# A nanobody on a canine prostate and testis expressed protein

The surface we are looking at is mostly strand, rich in aliphatic and aromatic side chains, with a loop arginine to one side. It belongs to prostate and testis expressed protein 1-like, from the dog family, and our binder was a nanobody. Every structure and binding effect here came from computation, not measurement.

Target sequence: MTEIIQCRMCHLQFPGEKCSRGRGFCIATENEVCMTGRIFKKDGTPWLTFMGCLEKCANVDKIKWSIYLVKFRCCRGYDLCNESL

Starting nanobody: QVQLVESGGGSVQAGGSLRLSCAASGKDSHFASYGWFRQAPGKEREGVAALNDLLGSTYYADSVKGRFTVSLDNAKNTVYLQMNSLKPEDTALYYCAATNAPLFGLPRPEDWDYWGQGTQVTVSA

Backbone model:
């Protein structure tokens, strides 16, 4: 495991589309990991995907936020590992 | 129709403190990200602080780290910028911004959907 890795960054990506806002990368320090977040409507319909670097990331399902449900996935194995999450 | 209204600006001597407020109103005025920007005369608008409510994270420009704190009161739909140890170079028109996108870091002005009118902060030597 390297001390520093690059992660995919995207502020906003709609289902089936390329990143529409903030496509790039961020540098995850030794205390950060790559992450991908997915936001779903209550009926399970996908709404938005976002990606970036995050400290204290955990894989979780169905966190409530506003009127939506959110799933987080984390990885640190190699550069841009969060693109495939 | 979302409205962001800043308040709390004014004049203060160097070393002083001010607390800016930005009240969000209108339908669906709970946002994923909130930000504070500033613009001094003759300069481009720059990001000062940002808060991502979905991730629970905050971000600051290097020039204000340790002196400014952004926070959110969800019950009041109000984001705050506490400015301590103010310097003359902090003089600027301060704007708040918001968006439903979960933004990382201090994104560029074009990444934000809604803007307030600005509140003036003047710091005298």
């Amino acid at each position: 495991m390297t001390e520093i890795i690059q992660c995919r960054m995207c502020h906003l990506q709609f289902p089936g589309e390329k990143c529409s806002r903030g496509r790039g990368f961020c540098i995850a320090t030794e205390n950060e990991v790559c992450m991908t977040g997915r936001i779903f409507k209550k009926d399970g319909t996908p709404w938005l995907t976002f990606m970036g670097c995050l400290e204290k990331c955990a894989n979780v399902d169905k966190i409530k936020w506003s009127i939506y449900l959110v799933k987080f996935r984390c990885c640190r194995g190699y550069d841009l590992c969060n693109e495939s999450l | 129709q979302v409205q962001l209204v800043e308040s709390g600006g004014g004049s203060v001597q160097a070393g002083g403190s001010l607390r800016l407020s930005c009240a969000a109103s209108g339908k669906d005025s709970h946002f994923a990200s909130y930000g504070w920007f500033r613009q001094a005369p003759g300069k481009e608008r720059e990001g000062v602080a940002a808060l991502n409510d979905l991730l629970g994270s905050t971000y600051y420009a290097d020039s204000v780290k340790g002196r400014f704190t952004v926070s959110l009161d969800n019950a009041k739909n109000t984001v705050y910028l506490q400015m301590n140890s103010l310097k003359p170079e902090d003089t600027a028109l301060y704007y708040c911004a918001a968006t439903n996108a979960p933004l990382f870091g201090l994104p560029r002005p074009e990444d934000w959907d809604y803007w307030g009118q600005g509140t003036q902060v003047t710091v005298s030597a």

Residues are numbered sequentially along each chain, not by an antibody scheme. At the start, the binder's CDR2 covered a hydrophobic patch around target Phe50, Trp65 and Phe72, while CDR3 stretched from Phe50 past His11 to Arg21. Each mutant was built on the best design so far, the reference, and compared with it.

## CDR3 at target Phe50 and Arg21

We begin with p.Pro102Ser, at a CDR3 proline that rested against target Phe50. The prediction: a much worse binder. No reliable pose emerged. Serine offers an aromatic ring little nonpolar surface, and may also have loosened the loop.

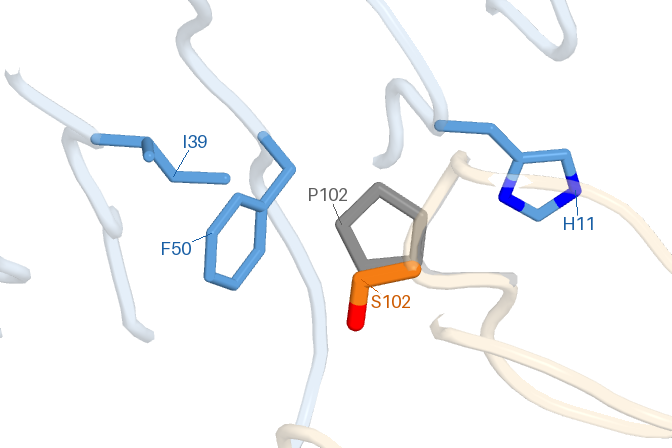
The p.Pro102Ser change, overlaid on the reference pose by target His11, Ile39 and Phe50, with the old side chain gray, the new one orange and the target blue. Each close-up shows one of several predicted models, with close polar atoms joined by dashes; only those that persist from model to model count as bonds in the text.

Binder Thr99, also in CDR3, hydrogen-bonded to target Arg21. For p.Thr99Tyr, the model expected binding to fall. Tyrosine lay against the arginine without that bond, and the binder lost contacts with target His11, Leu12 and Ile39. The large ring may have nudged the nanobody out of position.

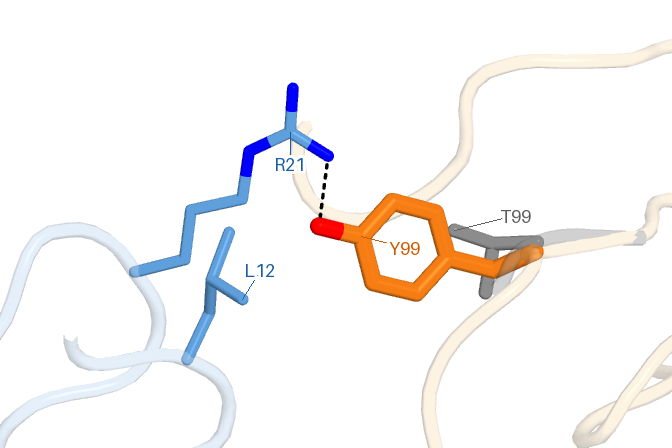
The p.Thr99Tyr change with target Leu12 and Arg21.

## CDR2 and the hydrophobic patch

Binder Leu54 nestled among target Ile39, Phe50, Trp65, Val70 and Phe72. With p.Leu54Asp applied, binding was presumably much reduced, and the complex could not be modelled with confidence. Burying a carboxylate among such residues would strip away its water and offer nothing in return.

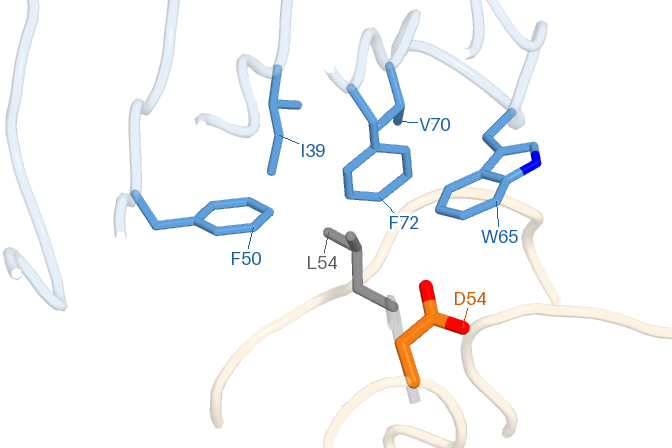
The p.Leu54Asp change with target Ile39, Phe50, Trp65, Val70 and Phe72.

The p.Leu54Phe mutant put an aromatic ring in place of that same leucine. Binding probably deteriorated, and again the pose was uncertain. Hydrophobicity alone seemed insufficient, perhaps because a broad, flat ring fits poorly where a branched chain sat.

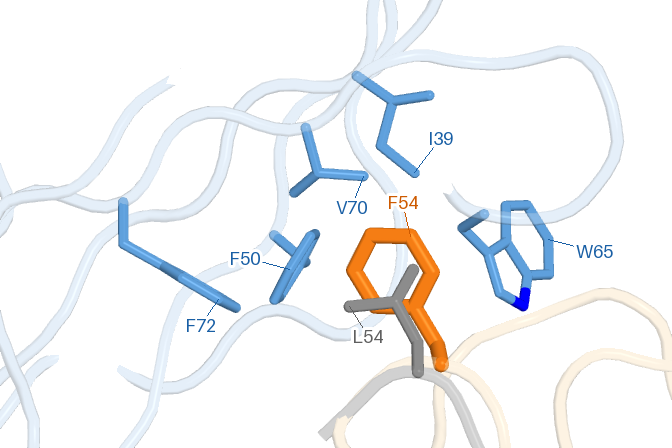
The p.Leu54Phe change with target Ile39, Phe50, Trp65, Val70 and Phe72.

Further along CDR2, binder Ser57 had no lasting contact with the target. As I read the prediction, p.Ser57Arg was a gain for binding, and it became the reference. Arginine lay against the target's own Leu54 and hydrogen-bonded to the backbone of target Glu55. Its length likely let it reach surface that serine could not.

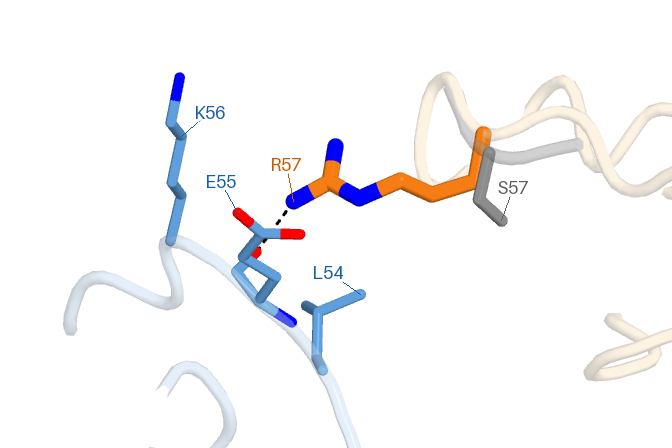
The p.Ser57Arg change with target Leu54, Glu55 and Lys56.

## CDR3 along the target strands

Next came p.Pro102Val, back at the binder proline on target Phe50. Predicted engagement of the target intensified, and this change was carried forward too. Valine kept the Phe50 contact and made a backbone-to-backbone hydrogen bond with target His11. Binder Asn100 now reached target Trp47, and binder Ala101 traded Arg21 for His11, which binder Phe104 released. Unlike proline, valine has a backbone NH to donate. But so does serine, so the nonpolar, branched side chain probably mattered as well.

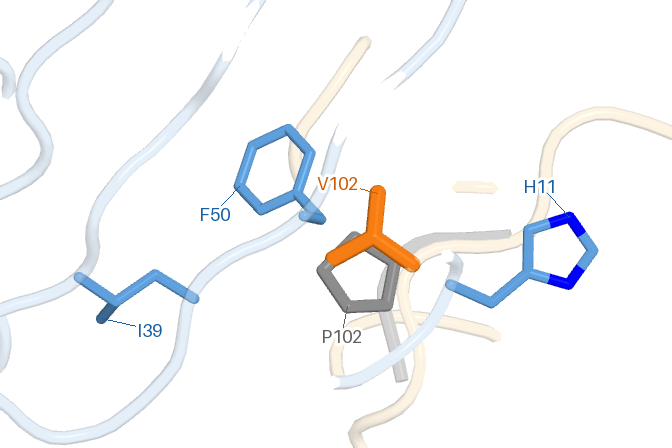
The p.Pro102Val change with target His11, Ile39 and Phe50.

Binder Phe104 lay across target Phe50, Met51 and Gly52. The forecast for p.Phe104Leu: a worse binder. Leucine only grazed target His11, Met35, Met51 and Gly52. A glycine leaves its strand's backbone exposed, and a flat ring presumably covers such a spot better.

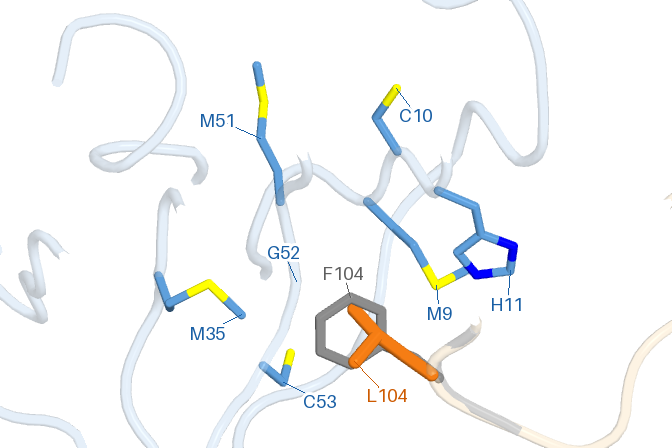
The p.Phe104Leu change with target residues including His11, Met35, Met51 and Gly52.

## Around target Arg21

For p.Thr99His, which replaced the binder threonine bonded to target Arg21, the model expected binding to fall steeply. Histidine still hydrogen-bonded to the arginine, but the backbone bond between binder Asp111 and Arg21 disappeared. A ring may have crowded this corner, although the contacts hardly explain so large a drop.

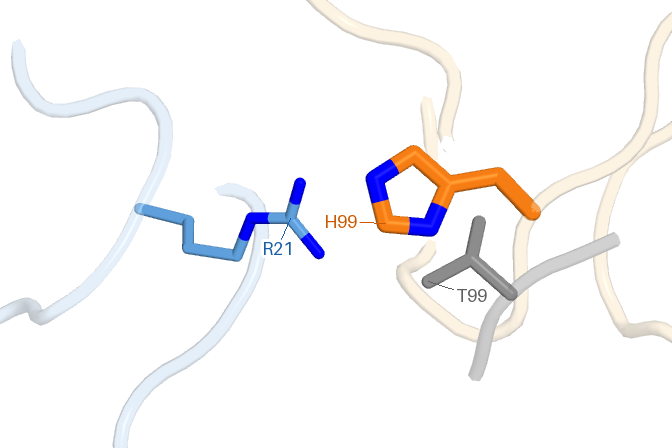
The p.Thr99His change with target Arg21.

Binder Asp113, in CDR3, formed a salt bridge with the same arginine. With p.Asp113Glu applied, binding was presumably reduced. Glutamate scarcely met Arg21, and binder Thr99 lost its hydrogen bond too. The charge was unchanged, so the extra methylene likely misplaced the carboxylate.

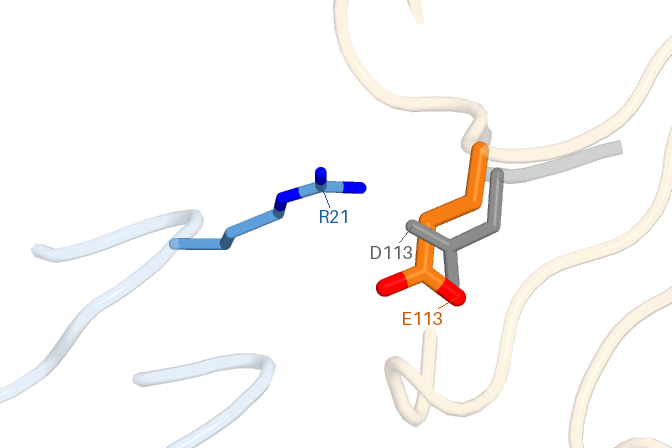
The p.Asp113Glu change with target Arg21.

## Across the binding loops

The p.Leu54Trp/p.Asn100Asp/p.Leu103Ile mutant altered the binder's leucine in the hydrophobic patch, its asparagine on target Trp47 and its leucine on target His11. Binding probably deteriorated badly, and no dependable pose was found. Given the phenylalanine result I would suspect the bulky tryptophan, but the changes cannot be separated.

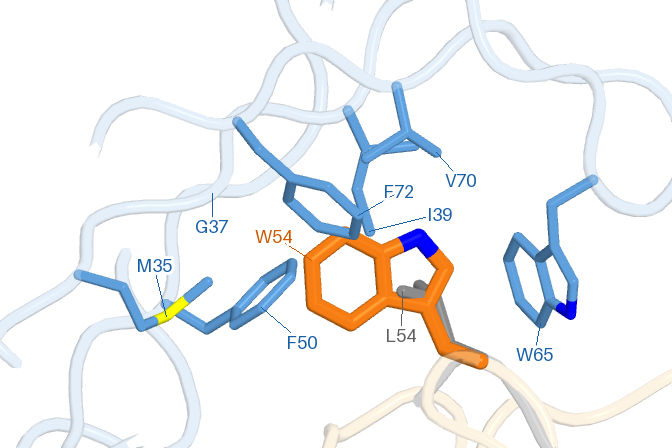
The p.Leu54Trp change, overlaid on the reference pose by target residues including Phe50, Trp65 and Phe72.

In p.Asp53Thr/p.Leu54Ile/p.Asn100Ser, the patch leucine and the asparagine on target Trp47 changed along with binder Asp53, which hydrogen-bonded to target Trp65. To my eye, this was a non-event for predicted binding, and the reference stayed. Threonine preserved the bond, isoleucine held the patch except for Ile39, and serine brushed target Leu12. Binder Asp111 lost its backbone bond to Arg21. Similar size and polarity may explain why the set was tolerated.

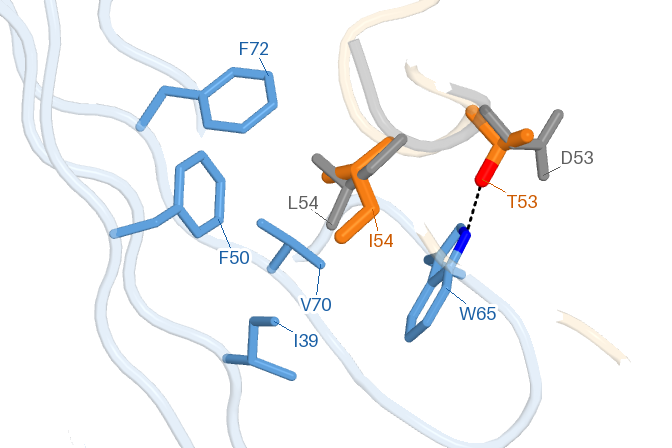
The p.Leu54Ile and p.Asp53Thr changes with target Ile39, Phe50, Trp65, Val70 and Phe72.

Then came p.Ala32Ile/p.Pro107Gly/p.Glu110Ser. Binder Ala32, in CDR1, touched target Trp65, while the two CDR3 residues had no stable contacts. Modelled engagement persisted about unchanged, and the set was not kept. Isoleucine stayed on Trp65, glycine touched nothing steadily and serine skimmed Arg21. Binder Leu54 lost target Phe72 and binder Thr99 lost its bond to Arg21, so gains and losses may have cancelled.

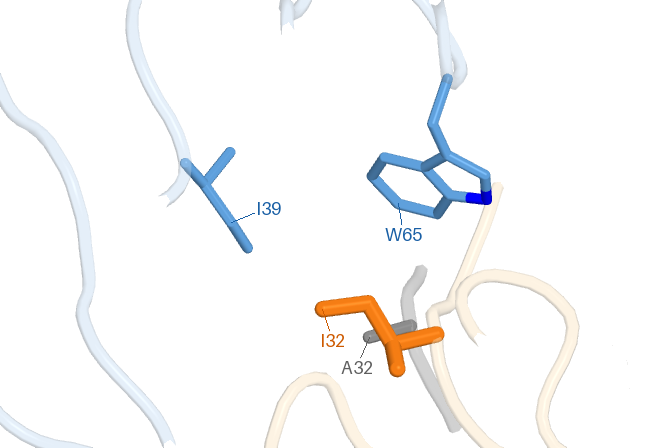
The p.Ala32Ile change with target Ile39 and Trp65.

The p.Phe104Tyr mutant added a hydroxyl to the binder ring lying on target Phe50, Met51 and Gly52. The computed verdict: a far worse binder, with no trustworthy pose. Perhaps the hydroxyl found neither room nor a hydrogen-bond partner there.

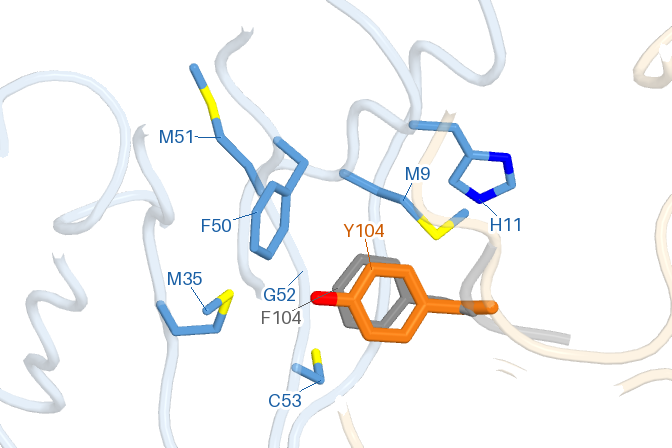
The p.Phe104Tyr change, overlaid on the reference pose by target residues including Met35, Phe50, Met51 and Gly52.

Now consider p.Ala32Ile/p.Leu103Phe/p.Pro107Gly, covering the binder's alanine on target Trp65, its leucine on target His11 and the proline without steady contacts. The model expected binding to rise, and this became the reference. Ile32 and Phe103 kept their predecessors' partners, Gly107 stayed clear, and binder Phe104 gained target Leu54. An aromatic ring could suit the histidine, but the earlier, similar set also differed at binder position 110, so Phe103 cannot take sole credit.

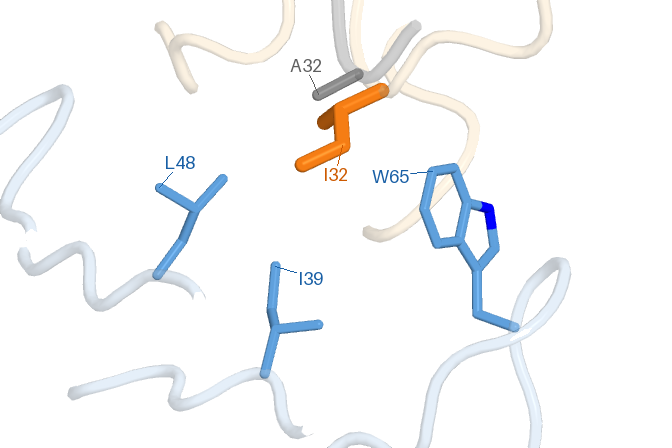
The p.Ala32Ile change with target Ile39, Leu48 and Trp65.

## CDR1, CDR2 and the Trp65 side

Binder Ser33, in CDR1, made no consistent target contact. With p.Ser33Thr applied, binding was presumably maintained, and the reference stood. Threonine made none either, so its added methyl apparently had nothing to meet.

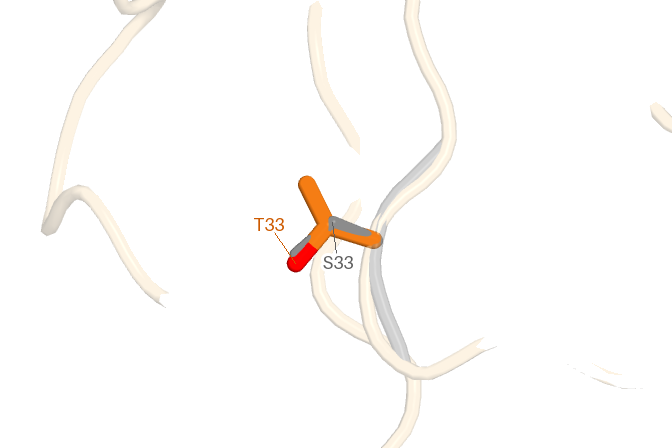
The p.Ser33Thr change, with no target residue near enough to draw.

The p.Asp53Ile mutant replaced the binder aspartate bonded to target Trp65. Binding probably deteriorated. Isoleucine leaned on the tryptophan, but its side chain cannot hydrogen-bond. Since threonine had kept the bond in a tolerated set, a polar partner seemed to matter more than charge.

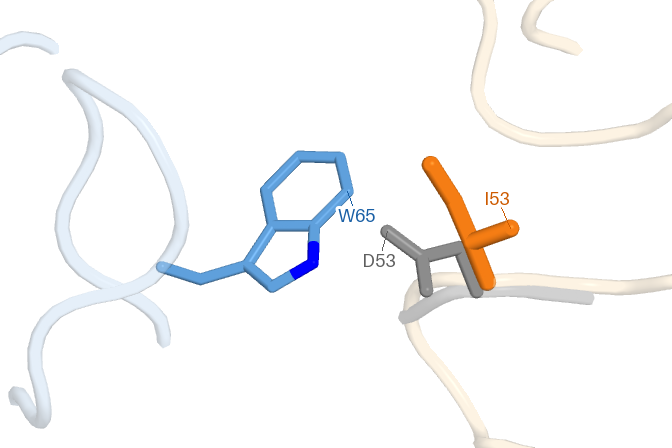
The p.Asp53Ile change with target Trp65.

With p.Leu54Tyr we return to the binder leucine among target Ile39, Phe50, Trp65, Val70 and Phe72. I read this as a large predicted loss for binding, and the pose was unresolved. Tyrosine likely combined an ill-fitting ring with a polar group in nonpolar surroundings.

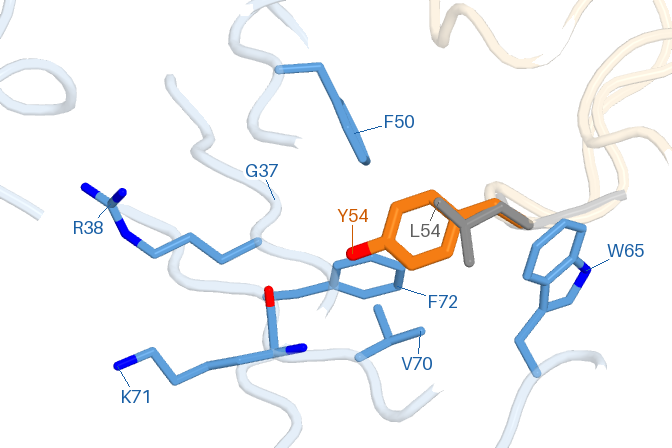
The p.Leu54Tyr change, overlaid on the reference pose by target residues including Phe50, Trp65, Val70 and Phe72.

## From target Phe50 to Arg21

The p.Leu55Phe/p.Val102Thr/p.Phe103Tyr mutant changed the binder's CDR2 leucine on target Phe50 and Phe72, its valine on Phe50 and His11, and its phenylalanine on His11. Predicted engagement waned sharply. Each new residue kept the old contacts, and Phe55 added target Leu54. Elsewhere, though, binder Leu54 lost Ile39, binder Arg57 came off target Leu54, and binder Phe104 left Phe50. Added bulk or polarity may have unsettled the neighbours, but no single change can be blamed.

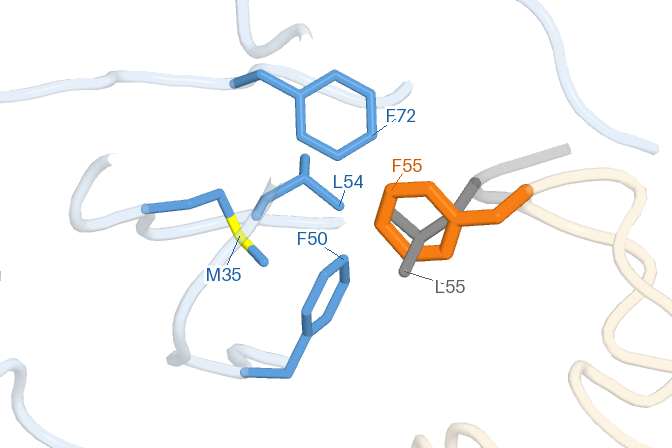
The p.Leu55Phe change with target Met35, Phe50, Leu54 and Phe72.

The p.Thr99Asp change placed a negative charge where binder threonine hydrogen-bonded to target Arg21. The prediction: a worse binder. Aspartate did form a salt bridge, and binder Phe104 gained target Met9, but binder Asn100 left target Trp47. With binder Asp111 and Asp113 already at that arginine, another acid may have been one too many.

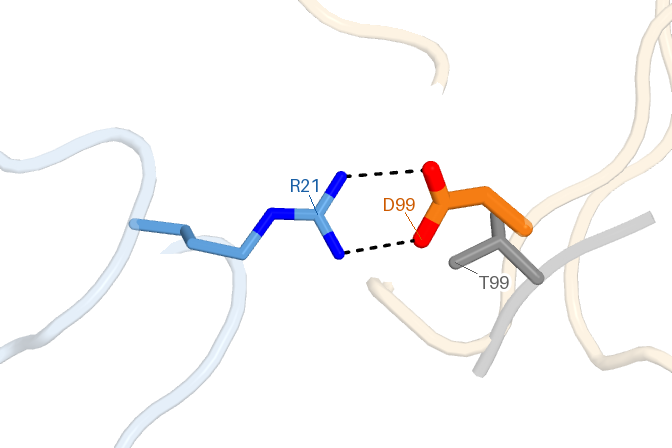
The p.Thr99Asp change with target Arg21.

## What this target wants

The best design carried p.Ala32Ile/p.Ser57Arg/p.Pro102Val/p.Leu103Phe/p.Pro107Gly. It was predicted to bind far better than the starting nanobody, with a confidently modelled interface.

Its sequence: QVQLVESGGGSVQAGGSLRLSCAASGKDSHFISYGWFRQAPGKEREGVAALNDLLGRTYYADSVKGRFTVSLDNAKNTVYLQMNSLKPEDTALYYCAATNAVFFGLGRPEDWDYWGQGTQVTVSA

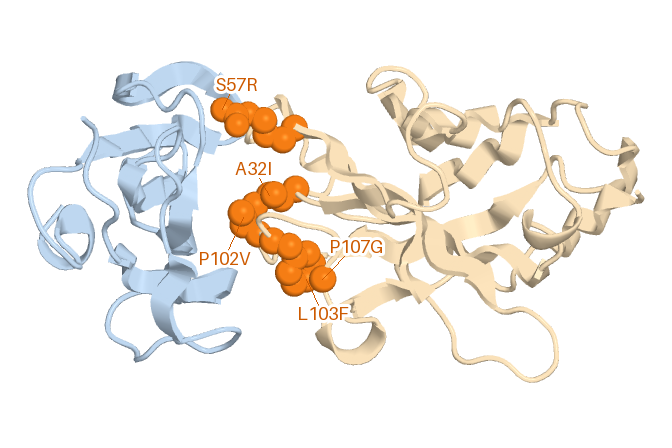
The whole final complex, target pale blue and binder pale orange, with side chains that differ from the start as orange spheres.

In CDR2, the predictions favored a leucine-sized aliphatic residue at binder position 54, with Leu55 beside it on target Phe50 and Phe72. They favored a hydrogen-bond partner for target Trp65 at position 53, and arginine at 57 reaching the backbone of target Glu55 and Lys56.

In CDR3, they favored valine at 102, covering target Phe50 while pairing with the His11 backbone, and phenylalanine at 104 over the Phe50 to Gly52 strand. Target Arg21 was best served by a small, neutral threonine at 99 and a short aspartate at 113. Binder Ile32, Phe103 and Gly107 were favored only as a group.

The predictions argued against aspartate or aromatic rings at binder position 54, isoleucine at 53, rings or another acid at 99, serine at 102, leucine or tyrosine at 104, and a longer acid at 113. Throughout, they favored side chains that fitted their own spot while leaving their neighbours' hold on the target largely intact.